The target is a Phycisphaerales protein containing a type II secretion system GspE N-terminal domain; the sequence shown may be just one domain of it. The site combines a largely nonpolar helical surface with neighbouring strands and loops. All structures and binding outcomes here are computed, not measured in an assay.

Target sequence: MPLRIGDILVELGVLTEHMREEILDEQRIVGKPFGELAERMFSVDPTVIEDAWARQYEQIAGVFEFAGQRIDPAATSCVTPRQAWQFKLLPVRFEHGELMIATTRENLPRALRFAATQLGEVCFFVTTPAEQLAEHLQRIFPMPGFGLDTIEAPAPRFPRRAA

Starting minibinder, 69 residues: MKKKSENFLLLKFFRKIMKNGFKNAKKVLKEMKDKPKDPSIKKVLKKLAKSKRPEIAIMNLFYLYKYFF

Each round edits the running best, initially this design, whose fourth helix lies against the target's Trp53, Tyr57, Ile60 and Leu112.

## Round 1

Does the Tyr63Phe variant bind the target less well than the running best?

Prediction: No, it binds better and is carried forward. In the binder's fourth helix, Phe63 loses tyrosine's hydrogen bonds to target Glu50 and Arg113 but packs against both, along with Trp53, Pro109 and Leu112. This pocket apparently prefers a wholly nonpolar ring. Elsewhere, binder Phe68 gains backbone hydrogen bonds to target Phe34 and Gly35, while binder Arg15 loses contacts.

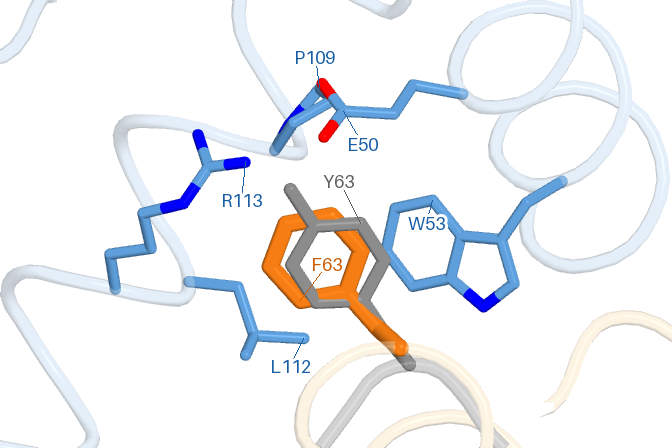
Tyr63Phe beside target Glu50, Trp53, Pro109, Leu112 and Arg113, with the old side chain gray, the new one orange and target residues blue. These views use one predicted model apiece and draw its polar contacts as dashes; the text follows the consensus of the predictions, so the two can differ.

## Round 2

What is the verdict on Ile56Val with Phe68Tyr?

Prediction: Detrimental, with no reliable placement on the target. Binder Ile56, in the fourth helix, rests on target Tyr57, Ile60, Ala61 and Phe124, while Phe68, in the tail, meets target Ile5, Ile49 and Trp53. Shortening one or adding a hydroxyl to the other could disturb nonpolar packing, but their effects cannot be separated.

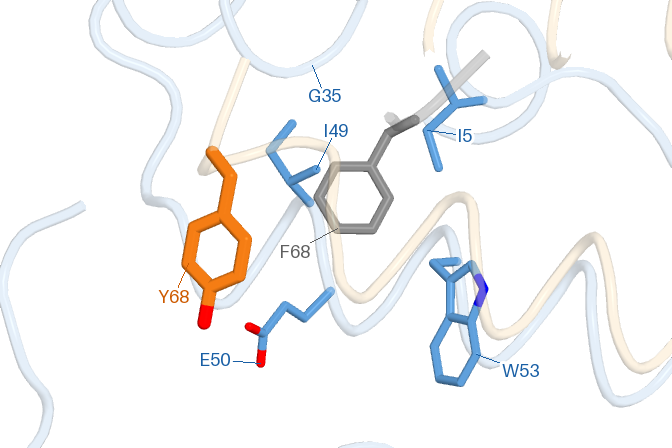
Phe68Tyr, overlaid on the earlier pose, near target Ile5, Ile49 and Trp53.

## Round 3

Which binds more strongly, Phe63His or the running best?

Prediction: The running best, by a wide margin. The variant has no dependable pose. Histidine is smaller and more polar than phenylalanine, probably a poor match for target Trp53, Pro109 and Leu112.

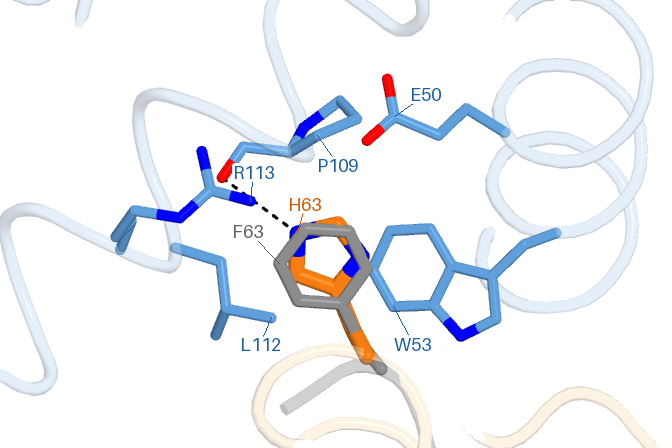
Phe63His with target Trp53, Pro109, Leu112 and Arg113.

## Round 4

In which direction does Phe68Gln move binding?

Prediction: Downward. The binder's tail loses its packing against target Ile5, Ile49 and Trp53 and its backbone hydrogen bonds to Phe34 and Gly35. Glutamine only grazes target Gln27, Pro33 and Phe34, suggesting that a polar amide cannot anchor the tail. A hydrogen bond gained between binder Asn60 and target Tyr57 does not compensate.

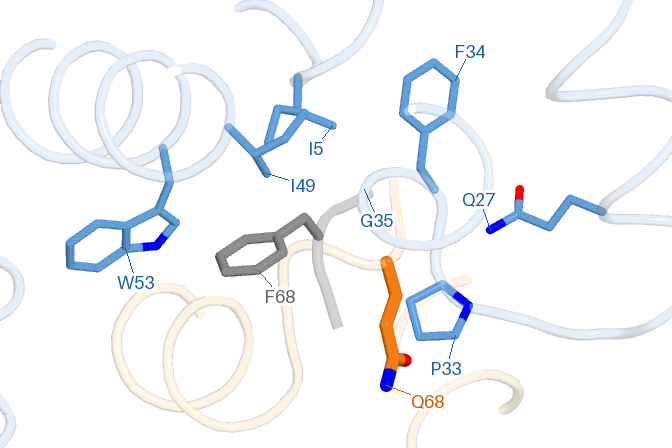
Phe68Gln among target Ile5, Phe34, Ile49 and Trp53.

## Round 5

How does Phe68Leu alter the interaction with the target?

Prediction: It is greatly diminished, and the binder's placement becomes uncertain. Leucine is nonpolar but lacks the broad, flat ring that meets target Ile5, Ile49 and Trp53. Shape seems to matter here as well as hydrophobicity.

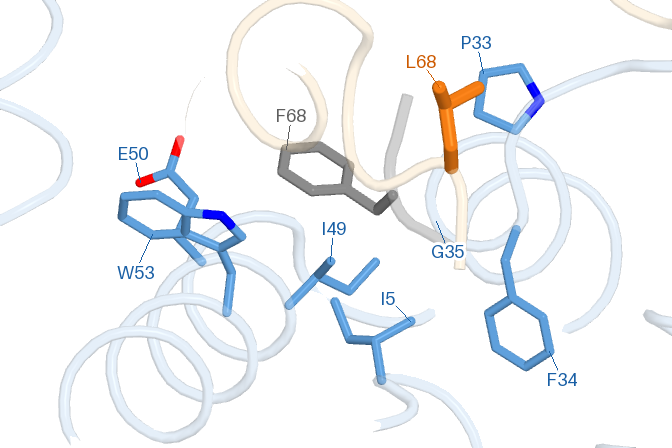
Phe68Leu near target Ile5, Gly35, Ile49 and Trp53.

## Round 6

Will Phe22Leu let the binder engage the target more strongly?

Prediction: No, less strongly. From a binder loop, Phe22 touches target Met1, Pro2 and Ile60. The smaller leucine may fail to span these residues, though no trustworthy pose emerges to show this.

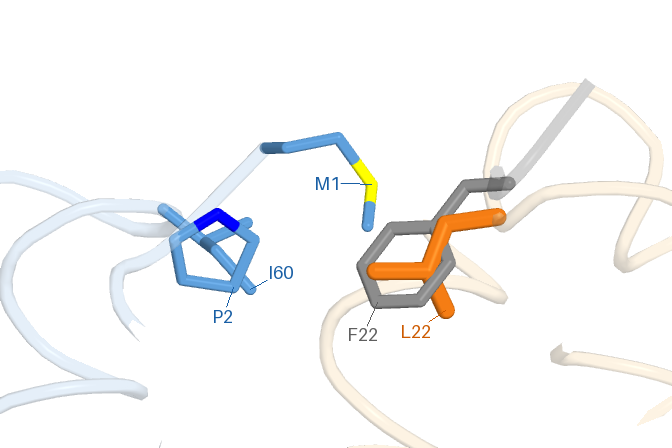
Phe22Leu, superimposed on the earlier pose, beside target Met1, Pro2 and Ile60.

## Round 7

Does the variant with Leu11Phe and Phe63Trp bind less well than the running best?

Prediction: Yes, much less well, and its pose is unreliable. Leu11, in the binder's first helix, only brushes target Gly31, whereas Phe63 is well packed. Tryptophan may crowd the pocket by target Trp53 and Leu112, but either edit could be responsible.

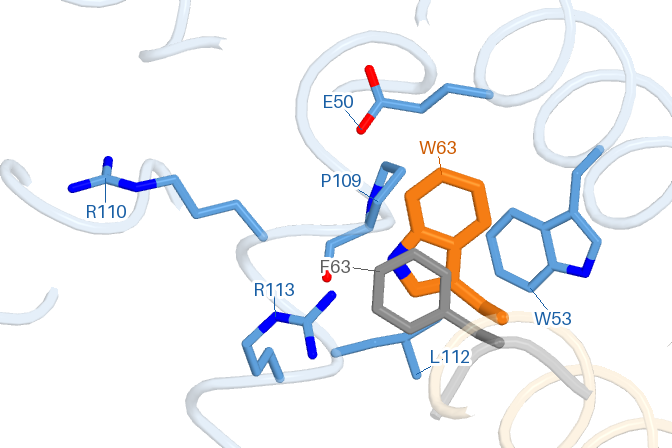
Phe63Trp with target Glu50, Trp53, Leu112 and Arg113.

## Round 8

What is the verdict on Arg53Trp?

Prediction: Strongly detrimental. Arg53, in the loop before the binder's fourth helix, lies against target Phe124; with tryptophan, no convincing pose is found. A bulky, mostly nonpolar side chain may suit this spot near target Glu98 poorly.

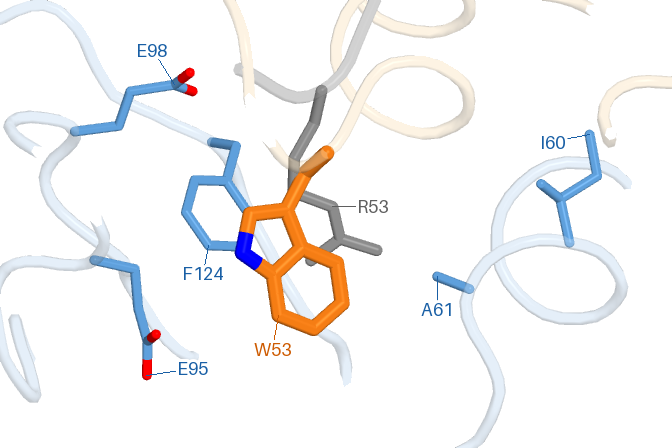
Arg53Trp near target Glu95, Glu98 and Phe124.

## Round 9

Which binds more strongly, Ile56Leu or the running best?

Prediction: The variant appears stronger and becomes the running best. Binder Leu56 touches the same target residues as isoleucine: Tyr57, Ile60, Ala61 and Phe124. Binder Met18 loses its packing on target Arg4. These contacts do not explain the gain, though leucine generally favors helices and may fit this nonpolar patch better.

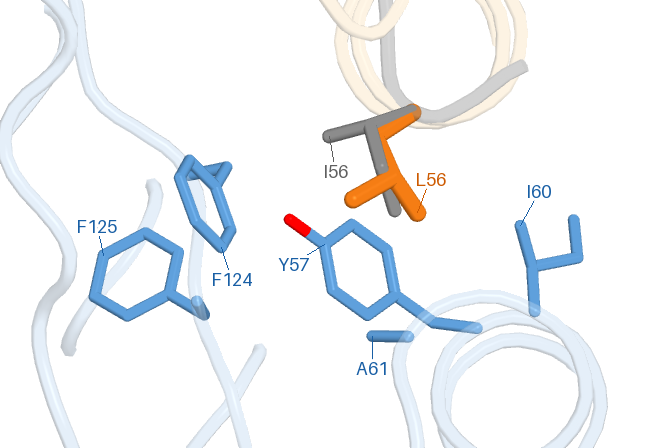
Ile56Leu among target Tyr57, Ile60, Ala61 and Phe124.

## Round 10

Which way does binding shift with Lys52Pro?

Prediction: Downward. In the binder's loop, the Lys52 backbone forms a hydrogen bond with target Glu98. Proline touches target His96 and Glu98 but loses that bond, plausibly because it has no backbone NH to donate. Binder Lys47 also loses its hydrogen bond to the target's Leu119 backbone.

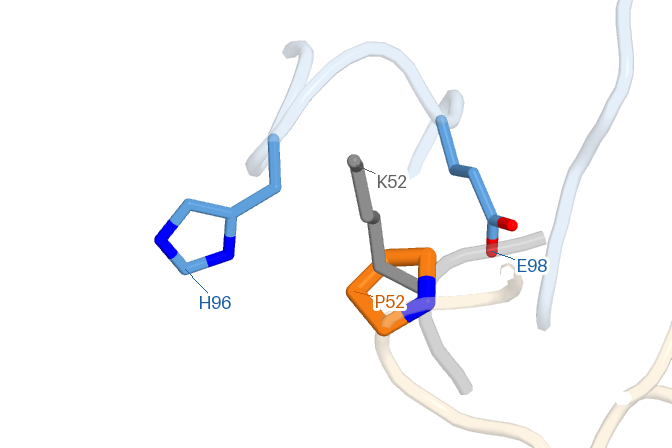
Lys52Pro beside target His96 and Glu98.

## Round 11

How does Phe63Val affect the interaction?

Prediction: It is diminished. Valine still reaches target Trp53, Pro109 and Arg113, but not Glu50 or Leu112. The pose shifts, and binder Phe22, Leu64 and Tyr67 lose contacts. Valine seems too small to fill the pocket and keep the helix seated.

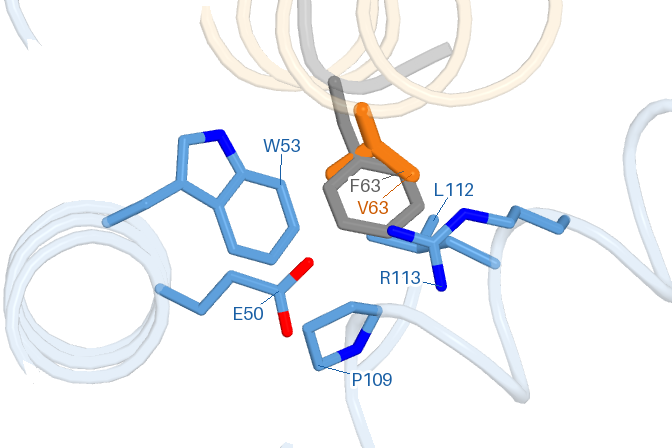
Phe63Val with target Glu50, Trp53, Pro109, Leu112 and Arg113.

## Round 12

Will Arg53Leu strengthen the binder's hold on the target?

Prediction: No, it weakens it greatly. Leucine keeps the packing against target Phe124 and adds a backbone hydrogen bond to target Glu98, so the contacts do not account for the drop. Losing a polar side chain beside an acidic residue is one possible cause.

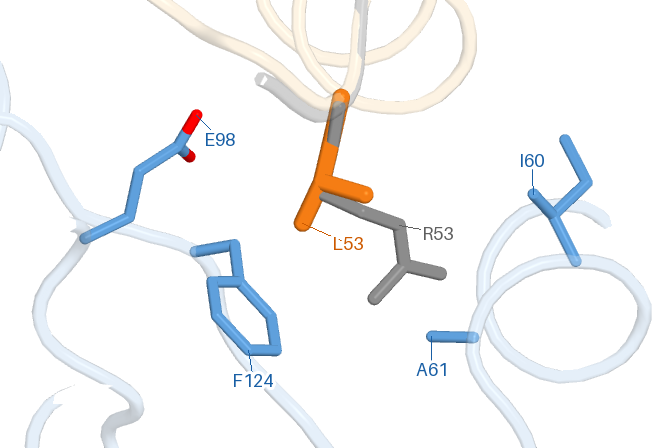
Arg53Leu near target Glu98 and Phe124.

## Round 13

Does the variant with Met18Val and Arg53His bind less well than the running best?

Prediction: No, it binds better, and both edits are kept. In the binder's first helix, Val18 packs against target Met1, where methionine only skims target Arg4. Binder His53 retains target Phe124 and adds Glu98, perhaps suiting both with its compact, polar ring. Binder Phe69 also gains target Met1, while binder Lys47 loses a hydrogen bond. Neither edit can be credited alone.

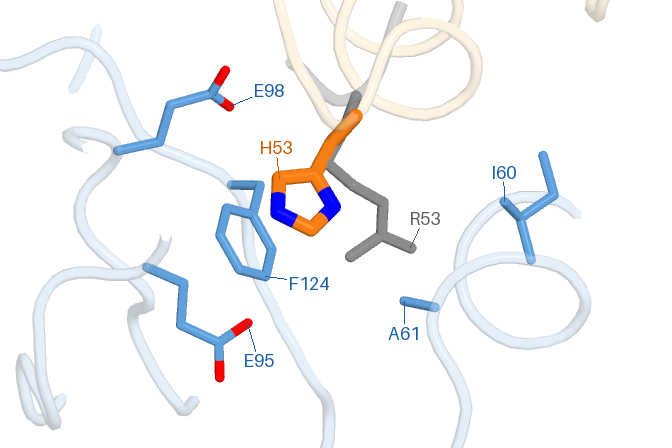
Arg53His beside target Glu95, Glu98 and Phe124.

## Round 14

What is the verdict on Glu55Asp with Phe69Leu?

Prediction: Strongly detrimental. In the binder's fourth helix, Asp55 preserves glutamate's contact with target Ile60. The terminal Phe69 packs against target Met1, Pro2, Arg4 and Gln56 and makes backbone hydrogen bonds to Ile5 and Gln56; leucine manages only glancing contacts. That makes Phe69Leu the likelier cause, though it is not tested alone.

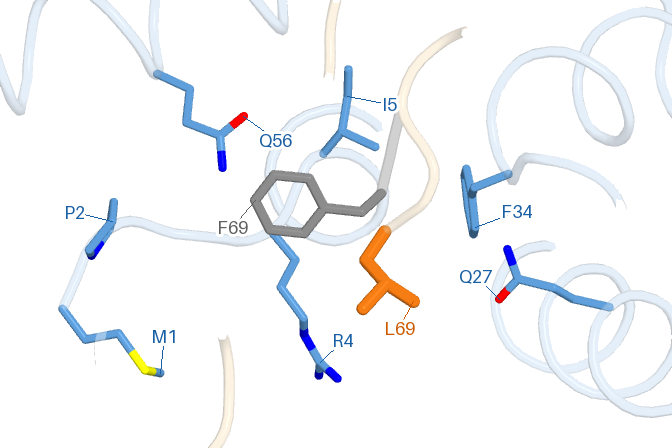
Phe69Leu near target Met1, Pro2, Arg4, Ile5 and Gln56.

## Round 15

Which binds more strongly, Pro36Ile or the running best?

Prediction: The variant appears stronger and is carried forward. Neither residue at this binder loop position makes lasting target contact, so the effect is presumably indirect, perhaps through a freer backbone. In the binder's third helix, Lys47 gains hydrogen bonds to the target's Leu119 and Glu121 backbones, and Lys50 meets target Val122. Binder Lys52 loses touch with target His96.

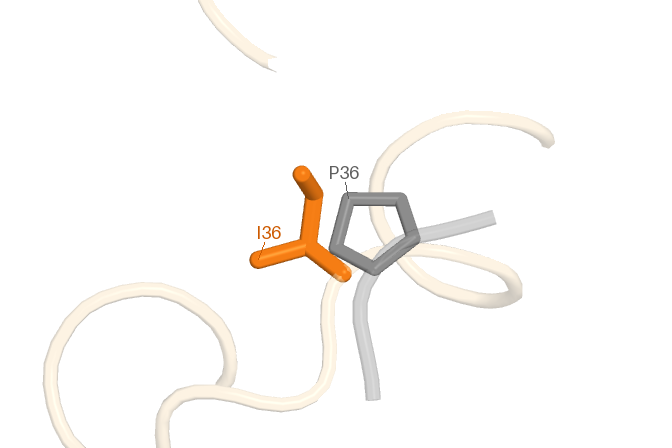
Pro36Ile, with no target residue close enough to be drawn.

## Round 16

In which direction does Ala57Leu move binding?

Prediction: Downward. Ala57, in the binder's fourth helix, has no stable target contact, while leucine reaches target Val122. Other contacts appear, including a hydrogen bond from binder His53 to target Glu95. However, binder Lys47 loses both hydrogen bonds and binder Phe22 leaves target Met1, so the added bulk may displace more useful interactions.

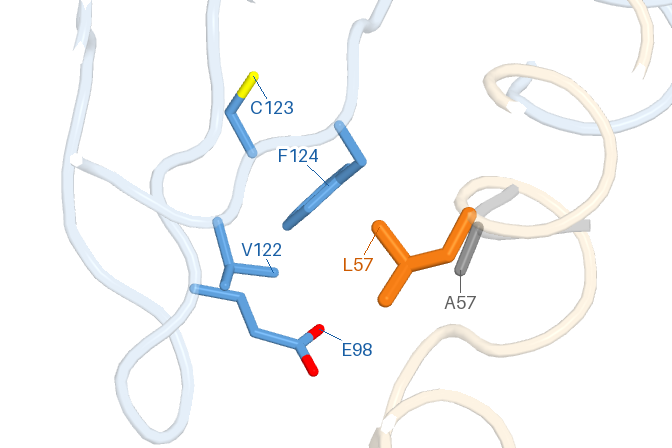
Ala57Leu beside target Glu98, Val122 and Phe124.

## What the target wants

The best design overall comes from round 15 and carries Met18Val, Pro36Ile, Arg53His, Ile56Leu and Tyr63Phe. It is predicted to bind far better than the starting design, with a confidently modelled interface.

Final sequence: MKKKSENFLLLKFFRKIVKNGFKNAKKVLKEMKDKIKDPSIKKVLKKLAKSKHPELAIMNLFFLYKYFF

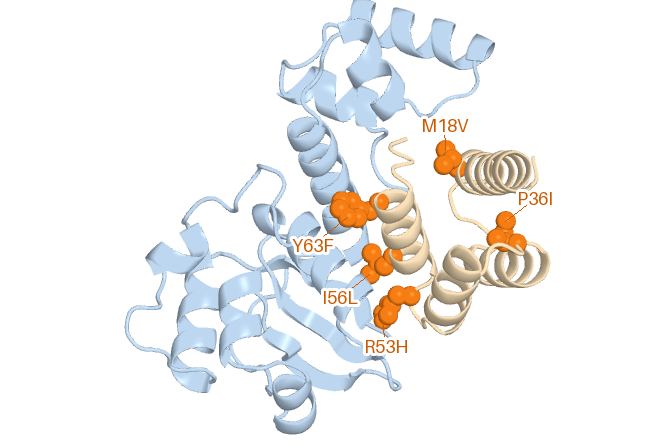
The final complex, with the target pale blue, the binder pale orange and side chains that differ from the start as orange spheres.

The predictions favor a nonpolar face on the binder's fourth helix: phenylalanine at 63 against target Trp53, Pro109 and Leu112, and leucine at 56 against target Tyr57, Ile60, Ala61 and Phe124. Binder Met59 packs between them, though it is never varied. Phenylalanine is also favored at binder positions 22, 68 and probably 69, with the tail's backbone hydrogen-bonding to target Ile5, Phe34 and Gly35.

At the polar edge, the favored design has binder Ser51 and the Lys52 backbone bonded to target Glu98, Lys47 bonded to the target's Leu119 and Glu121 backbones, and histidine at 53, tested only alongside Val18. Away from the interface, isoleucine is preferred to proline at binder position 36.

The predictions argue against smaller or more polar replacements for the anchoring phenylalanines, proline at binder position 52, leucine or tryptophan at 53, and leucine at 57.